# Variants of a minibinder against a Chloroflexota NUDIX hydrolase

The target was a NUDIX hydrolase from Chloroflexota.

Target sequence: MSKTTKRLVERSSVVINLLYRLLKRSVSIFFNILNFLLAGNLPPFGCVAVIVQDQGRYLVVERPEGGLVFPGGFMRWKENPVQTALRECMEETGLELKVDDLIGYSSNVSNRITRMSTLTIIFYAEVVSGELKTSIEGRATWCDEAELLEKIHPLQRGVFDRYLLYREQSRHLKRFQGNSE

Starting binder sequence: SPDDLSDDEEHNYFFYRMTEEQFQGLFTFMYDFLIEAAAKGDLGGFDKEKVIQLLKDLKVLMLEFIKIAPN

Backbone model:
Amino acid sequence: MSKTTKRLVERSSVVINLLYRLLKRSVSIFFNILNFLLAGNLPPFGCVAVIVQDQGRYLVVERPEGGLVFPGGFMRWKENPVQTALRECMEETGLELKVDDLIGYSSNVSNRITRMSTLTIIFYAEVVSGELKTSIEGRATWCDEAELLEKIHPLQRGVFDRYLLYREQSRHLKRFQGNSE
Amino acid sequence: SPDDLSDDEEHNYFFYRMTEEQFQGLFTFMYDFLIEAAAKGDLGGFDKEKVIQLLKDLKVLMLEFIKIAPN
């Protein structure tokens, strides 16, 4: 690639990225105005996140700009949360999952005209089949808990914290069931 | 901390999860809502036909832009 061509690609990328940021901001402002016009009654966007743990490792997607996120995404109008979890995981990781349990929920509540409101349903799942792939969302990989705690995206920390509570509840139940001596 | 994140970081996170089809759907809904509002509303001294045509042109341009500059 010539030096001149490389510079043109770089300038176009910067302008394109700036315009794309402005377009995303305009959507957020519009929905906050729409919410105001609806007297605060606009429901939040529905999302899912999926935690898959296998032998002490977690299924994650490494974003191109850094940070680890759990597989998941926005629900479609005609999906229930399990359908969304299975679709998003296949699209992002190439893996077919089986949802085993509901961990709980996490939310992001709008507190300014540029912030969107979301509700995320969190599932525990296991892999049925497939091979890891890289998607436009990022590189799917397995990571241990130490790497996860170091690199997890700040907005995903609530999802992981909810899982930690779920894990502790599961360990407590296991101890009660094991007390039949 | 999530409270320390800039607006750009929060927007990137929110839209990161969105498919191209979902993003296009939100833009389409936004422009169609504004076009209908302009057609029904009193725009003061503004020319309704010109405002509506501007919104239609912007809708087309933005939808084409989304196709070439995802994420």
């Amino acid at each position: 690639m010539s030096k001149t061509t490389k510079r043109l690609v770089e300038r176009s990328s910067v302008v394109i990225n700036l315009l794309y940021r402005l377009l995303k901001r305009s959507v957020s402002i519009f929905f906050n105005i729409l919410n105001f016009l609806l007297a605060g009654n606009l429901p939040p966007f529905g999302c899912v996140a999926v935690i898959v743990q296998d032998q002490g490792r977690y299924l994650v997607v490494e974003r191109p700009e850094g940070g680890l996120v759990f597989p998941g995404g926005f629900m479609r109008w005609k999906e229930n949360p399990v359908q969304t979890a299975l679709r998003e995981c296949m699209e992002e990781t190439g893996l077919e999952l089986k949802v085993d349990d509901l961990i709980g929920y996490s939310s992001n509540v709008s507190n300014r005209i540029t912030r969107m409101s979301t509700l995320t349903i969190i599932f525990y799942a296991e892999v049925v089949s497939g091979e890891l792939k890289t998607s436009i969302e990022g590189r799917a990989t397995w990571c241990d808990e130490a790497e996860l705690l170091e690199k997890i995206h700040p907005l995903q920390r609530g999802v992981f914290d909810r899982y930690l509570l779920y894990r502790e509840q599961s360990r407590h139940l296991k101890r009660f069931q094991g007390n039949s001596e | 901390s999530p409270d320390d994140l800039s607006d750009d970081e929060e927007h990137n996170y929110f839209f990161y999860r969105m498919t191209e089809e979902q993003f296009q759907g939100l833009f389409t809904f936004m422009y169609d809502f504004l076009i209908e509002a302009a057609a029904k509303g009193d725009l003061g001294g503004f020319d309704k036909e010109k405002v509506i045509q501007l919104l239609k042109d912007l809708k087309v341009l933005m939808l084409e832009f989304i196709k070439i500059a995802p994420n």

All structures and outcomes described here were predicted by computation, and none was measured in the laboratory.

## F23T

The first candidate placed threonine at binder position 23, in helix 2, where phenylalanine had rested against target Y20 and K24. It ranked level with the starting sequence, which remained the working design. The variant could not be placed reliably on the target, so it was unclear why losing the ring made no difference.

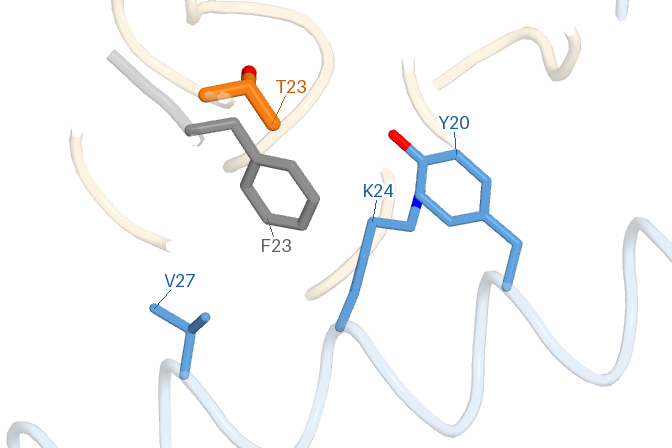
F23T beside target Y20, K24 and V27, with the old side chain in gray, the new one in orange and target residues in blue. These views use one predicted model apiece and draw its polar contacts as dashes; some don't hold up in repeat predictions, and the text doesn't count them.

## F33Y

Further along helix 2, binder F33, which lay against target F30 and L34, became tyrosine. The edit was predicted to be tolerated but brought no gain and was not kept. Tyrosine preserved the same packing, suggesting that the ring mattered more than the added hydroxyl.

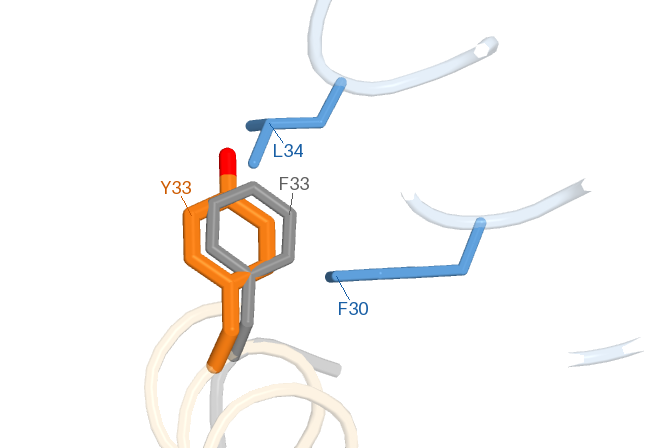
F33Y with target F30 and L34.

## M18Y

Binder M18, in the loop after helix 1, packed against target F74 and was exchanged for tyrosine. The calculation disfavored this candidate. No dependable binding geometry emerged, but a rigid ring may have fitted less easily than flexible methionine.

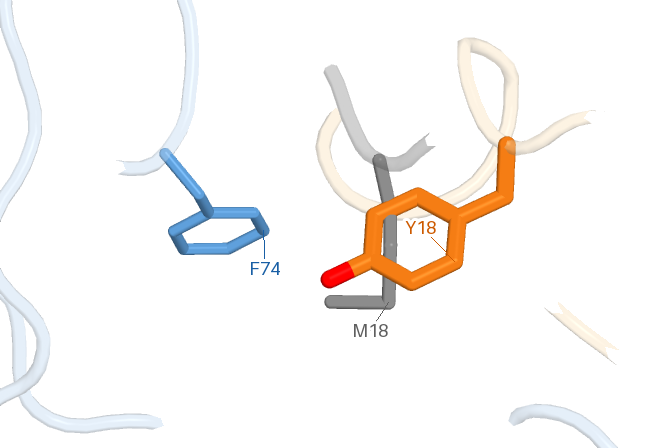
M18Y next to target F74.

## M18V

Valine was then substituted for the same methionine beside target F74. It ranked worse than the working design, and M18 stayed. Its placement was uncertain, but the two edits together suggested a need for a slender, flexible side chain, which neither a ring nor a short branched group could supply.

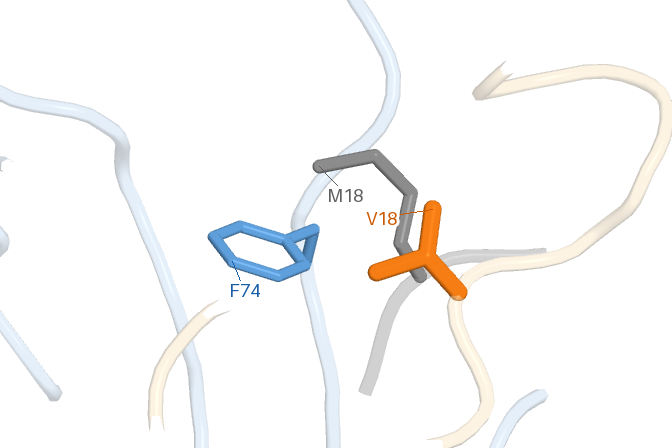
M18V superimposed on the working design's pose, with target F74.

## N71M

The binder's C-terminal N71, which only grazed target Y20, K24 and I136, became methionine. The ranking was essentially unchanged, and asparagine was retained. Methionine found no lasting partner on the target, so this end of the chain probably contributed little.

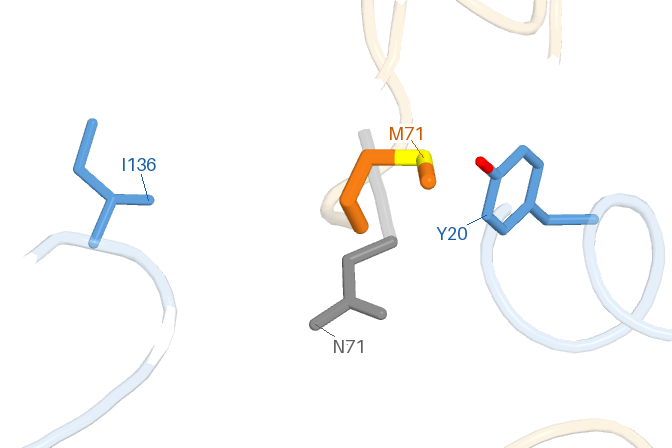
N71M near target Y20 and I136.

## F29E

Glutamate replaced binder F29 in helix 2, where the ring had met target F30, F31 and L34. This edit was predicted to be damaging. The complex was not modelled with confidence, though a charged group would plausibly suit this hydrophobic patch poorly, since it must shed water without gaining a polar partner.

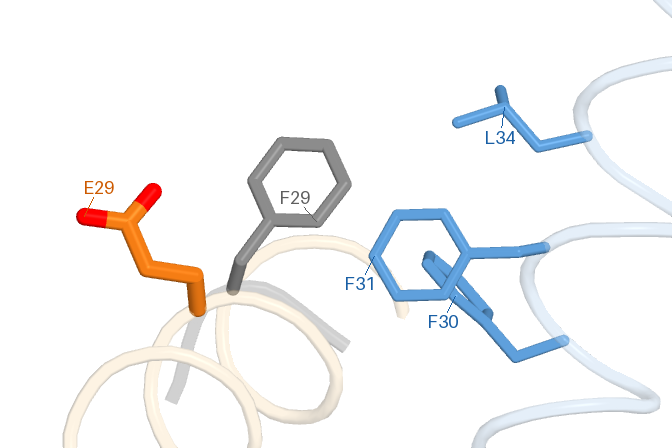
F29E with target F30, F31 and L34.

## Y16K

In helix 1, binder Y16 was changed to lysine. The tyrosine had packed against target R63, V69 and E137 and hydrogen-bonded to the E137 backbone. By the score, the candidate was inferior. Its position on the target was unresolved, leaving repulsion between lysine and target R63 as only a possible cause.

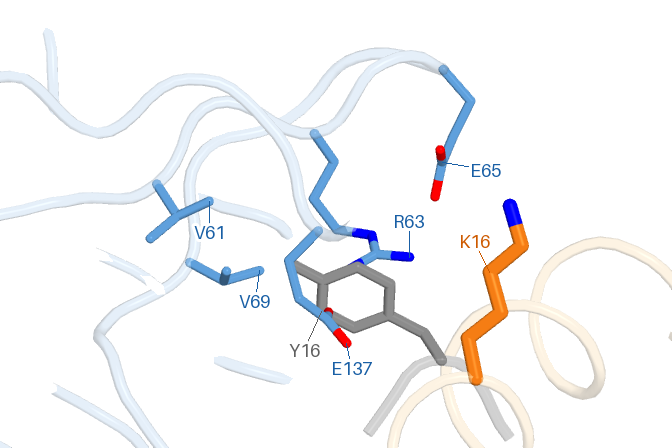
Y16K among target R63, E65, V69 and E137.

## E10D + F15I + F29L + L34E

This candidate combined E10D and F15I in helix 1 with F29L and L34E in helix 2. Binder E10 had formed salt bridges with target R112 and R115, while binder F15 touched target K24 and V27. Binder F29 had covered target F30, F31 and L34, and the binder's own L34 met target F30.

The combination ranked worse and was set aside. It gave no trustworthy structure. Shortening an acid, removing rings or adding charge beside a hydrophobic surface could each have contributed, and their effects could not be separated.

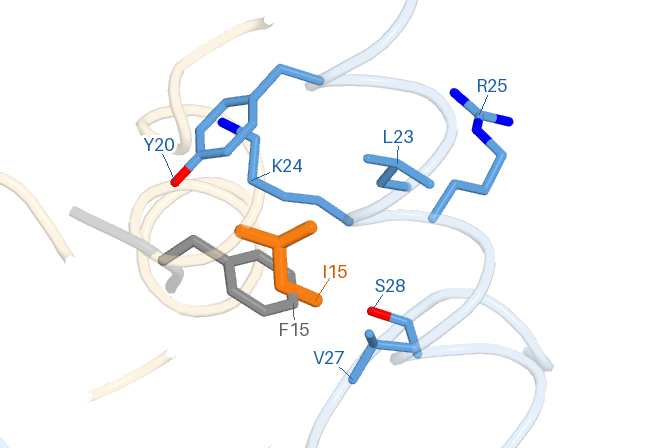
F15I superimposed on the working design's pose, with target residues including K24, V27 and S28.

## Y16H

Histidine next replaced binder Y16, the neighbor of target R63, V69 and E137. The calculation was indifferent to the edit, which was not adopted. H16 hydrogen-bonded to target E65 in place of the former contacts, and binder R17 lost its salt bridge to target E92. The tyrosine's packing thus appeared dispensable.

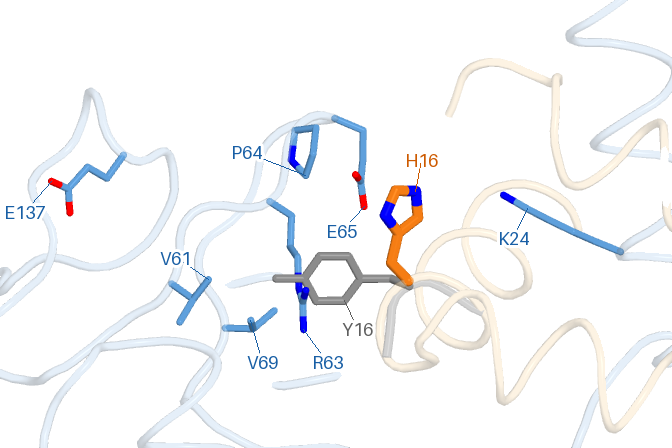
Y16H among target R63, E65, V69 and E137.

## N12W

Binder N12, in helix 1, hydrogen-bonded to target K24 and was replaced by tryptophan. The result was inferior by the score. No reliable arrangement was obtained, but a bulky, largely nonpolar ring may have been a poor substitute for a small polar group beside lysine.

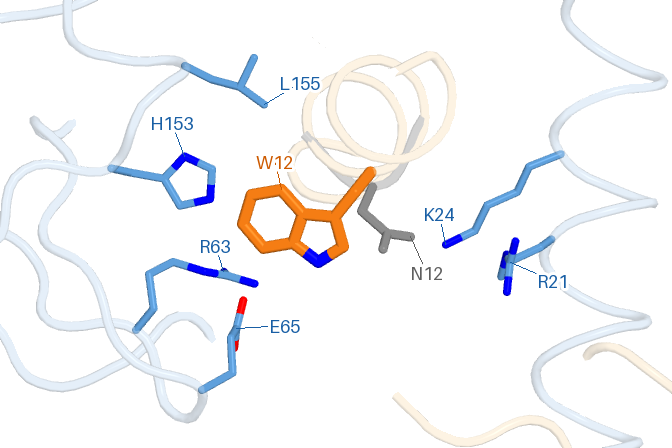
N12W with target R21, K24, R63 and E65.

## Y16G

Glycine at binder position 16 removed the side chain that had lain against target R63, V69 and E137. This candidate ranked better and became the working design. The G16 backbone hydrogen-bonded to target R63. Binder H11 shifted its packing from target T114 to K24 and S28, and binder M30 reached target V27, although the bridge from binder R17 to target E92 was lost.

With lysine disfavored and histidine neutral, a reasonable inference was that none of the larger side chains offered much here, and that glycine let the backbone settle closer to the target.

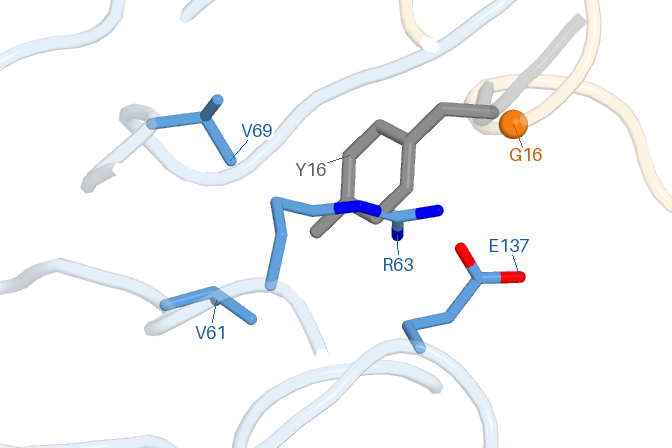
Y16G with target V61, R63, V69 and E137.

## E10Y

Tyrosine replaced binder E10 in helix 1, the salt-bridge partner of target R112 and R115. The calculation favored the edit, and it was carried forward with Y16G. Y10 packed against target R115 and L155 and hydrogen-bonded to the backbone of target M116. Binder D7 gained a salt bridge to target R115, while the backbones of binder D3 and L5 bonded to target R112 and R115, respectively. The ring probably added buried surface while other residues kept the arginines paired.

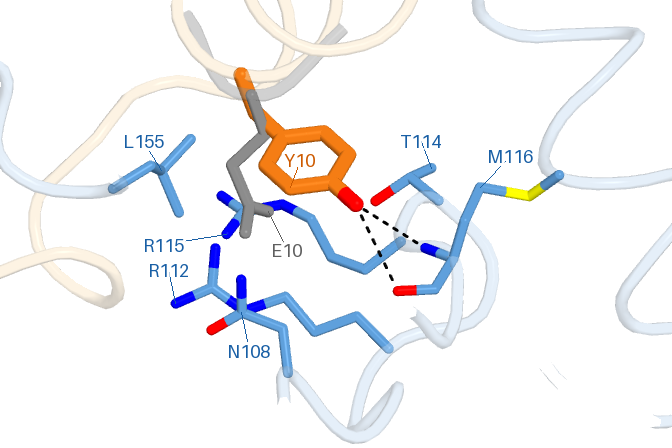
E10Y among target R112, R115, M116 and L155.

## F27T

Binder F27, which packed from helix 2 against target L23 and V27, became threonine. Predicted to be advantageous, the edit joined the working design. T27 made only glancing contact with those residues, but binder F23 now reached target L23 and binder M30 reached target S26, while binder F65 lost target Y20. The benefit may have been indirect, with a smaller side chain letting its neighbors sit better against the target helix.

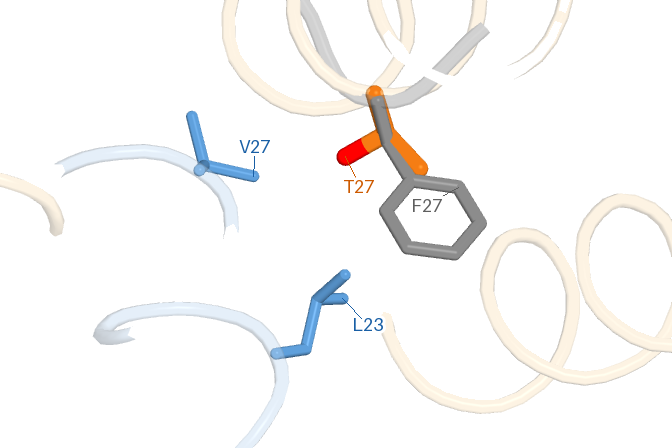
F27T beside target L23 and V27.

## R17V

At the end of helix 1, binder R17 was changed to valine. Arginine had contacted target V69, G72 and F74 and hydrogen-bonded to the backbones of target F70 and G72. The candidate ranked neither better nor worse, so R17 remained. Valine kept just the packing against target F74, implying that arginine's polar contacts brought little net benefit.

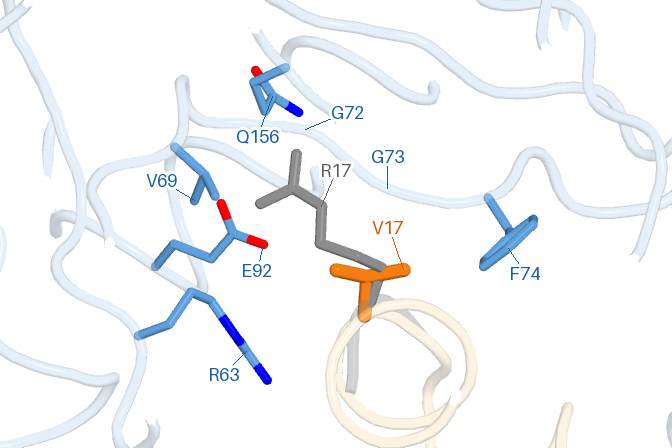
R17V with target V69, G72, G73 and F74.

## F14P

Proline was introduced in helix 1 at binder F14, whose ring sat among target F45, F74, M116 and T118. This candidate ranked far worse, and F14 was kept. No binding mode could be assigned with confidence. Proline both removes the aromatic ring and lacks the amide hydrogen used in helical bonding, so lost packing and a distorted helix were both plausible causes.

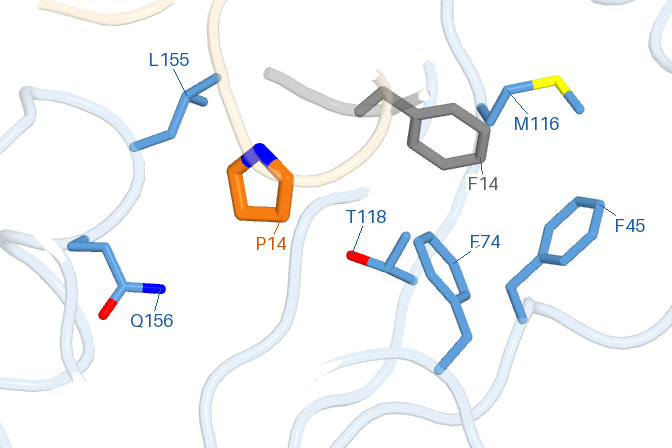
F14P superimposed on the working design's pose, with target F45, F74, M116 and T118.

## F15Y

The adjacent binder residue, F15, lay against target K24 and V27 and was converted to tyrosine. The edit was neutral by the score and was not retained. Y15 kept that packing and added hydrogen bonds to target S28 and the backbone of target K24. These may merely have repaid the cost of taking the hydroxyl out of water.

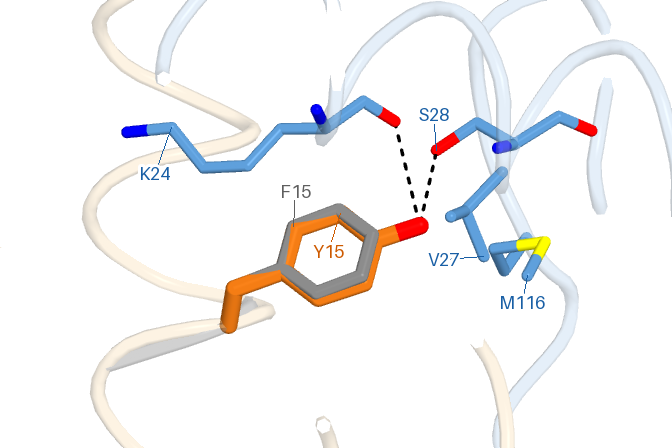
F15Y with target K24, V27, S28 and M116.

## Q22S

Serine replaced binder Q22 in helix 2, which in the working design hydrogen-bonded to the backbone of target F74. The edit was disfavored by the calculation. S22 held no consistent contact, probably because it was too short to span the gap. Binder G16 also lost its bond to target R63, and binder M30 its packing against target S26.

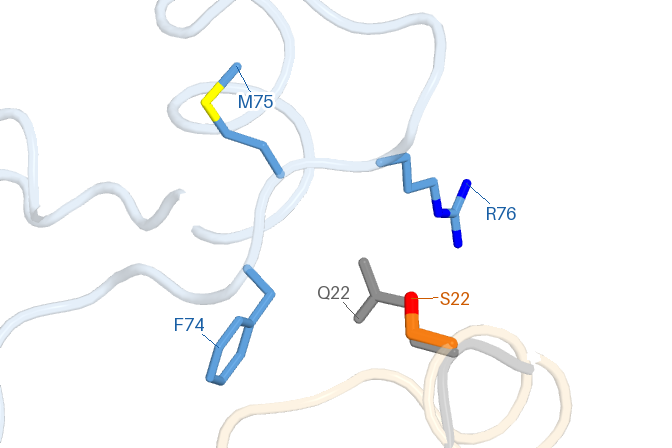
Q22S near target F74, M75 and R76.

## N12D + R17Q + T19D + M30F

This candidate joined N12D and R17Q in helix 1, T19D in the following loop and M30F in helix 2. Binder N12 had hydrogen-bonded to target K24 and touched target E65, while binder R17 engaged target V69, F70, G72 and F74. Binder T19 had scarcely reached target R76, R87 and E91, and binder M30 had rested on target S26, V27 and F30.

The combination was superior by the score, and all four edits were kept. Binder D12 formed salt bridges with target R21 and K24, as did binder D19 with target R76 and R87. Both also lay near like charges, D12 by target E65 and D19 by target E88 and E91. Binder Q17 packed against target F74, and their backbones hydrogen-bonded. The binder's new F30 kept methionine's partners and added target L23. Elsewhere, binder Y31 and L58 gained packing against target L23 and L19, respectively, while binder D8 lost its bridge to target R21. Charge pairing and fuller packing may both have helped, but no edit could be credited individually.

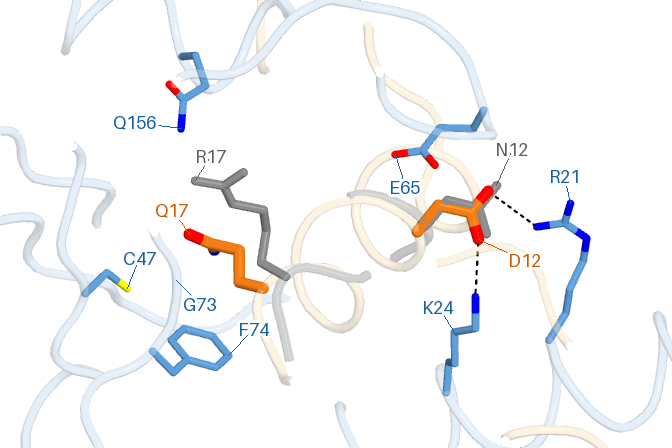
R17Q and N12D with target R21, K24, E65, G73 and F74.

## Y16G + E10Y + F27T + N12D + R17Q + T19D + M30F

The design carrying these edits was the best overall. It ranked far better than the start, and its interface was predicted with confidence.

Final binder sequence: SPDDLSDDEYHDYFFGQMDEEQFQGLTTFFYDFLIEAAAKGDLGGFDKEKVIQLLKDLKVLMLEFIKIAPN

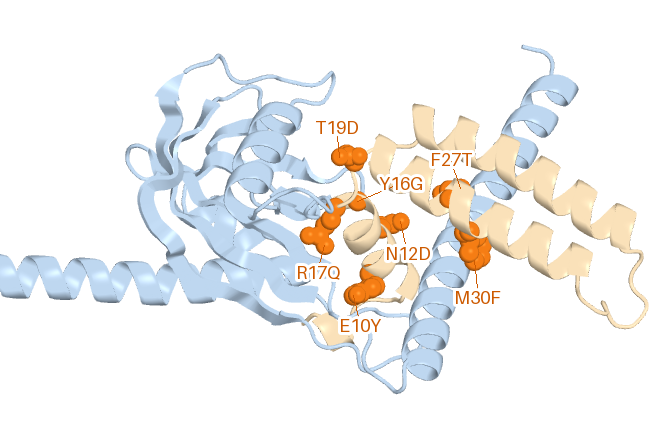
The whole final complex, with the target in pale blue, the binder in pale orange and side chains that differ from the start as orange spheres.

The predictions favored a hydrophobic center: binder F14 among target F45, F74, M116 and T118, flexible M18 against target F74, and aromatic F29 against target F30. Around it, they preferred tyrosine at binder position 10, glycine at 16, the reach of glutamine at 22 and the smaller threonine over phenylalanine at 27. Aspartates at 12 and 19, facing basic target residues, were favored as a group with glutamine at 17 and phenylalanine at 30. Added hydroxyls at 15 and 33 and methionine at 71 offered no predicted gain.

The calculations argued most strongly against proline at binder position 14. They also favored avoiding tryptophan at 12, lysine at 16, tyrosine or valine at 18, serine at 22 and an acid at 29, where the target presented a hydrophobic surface.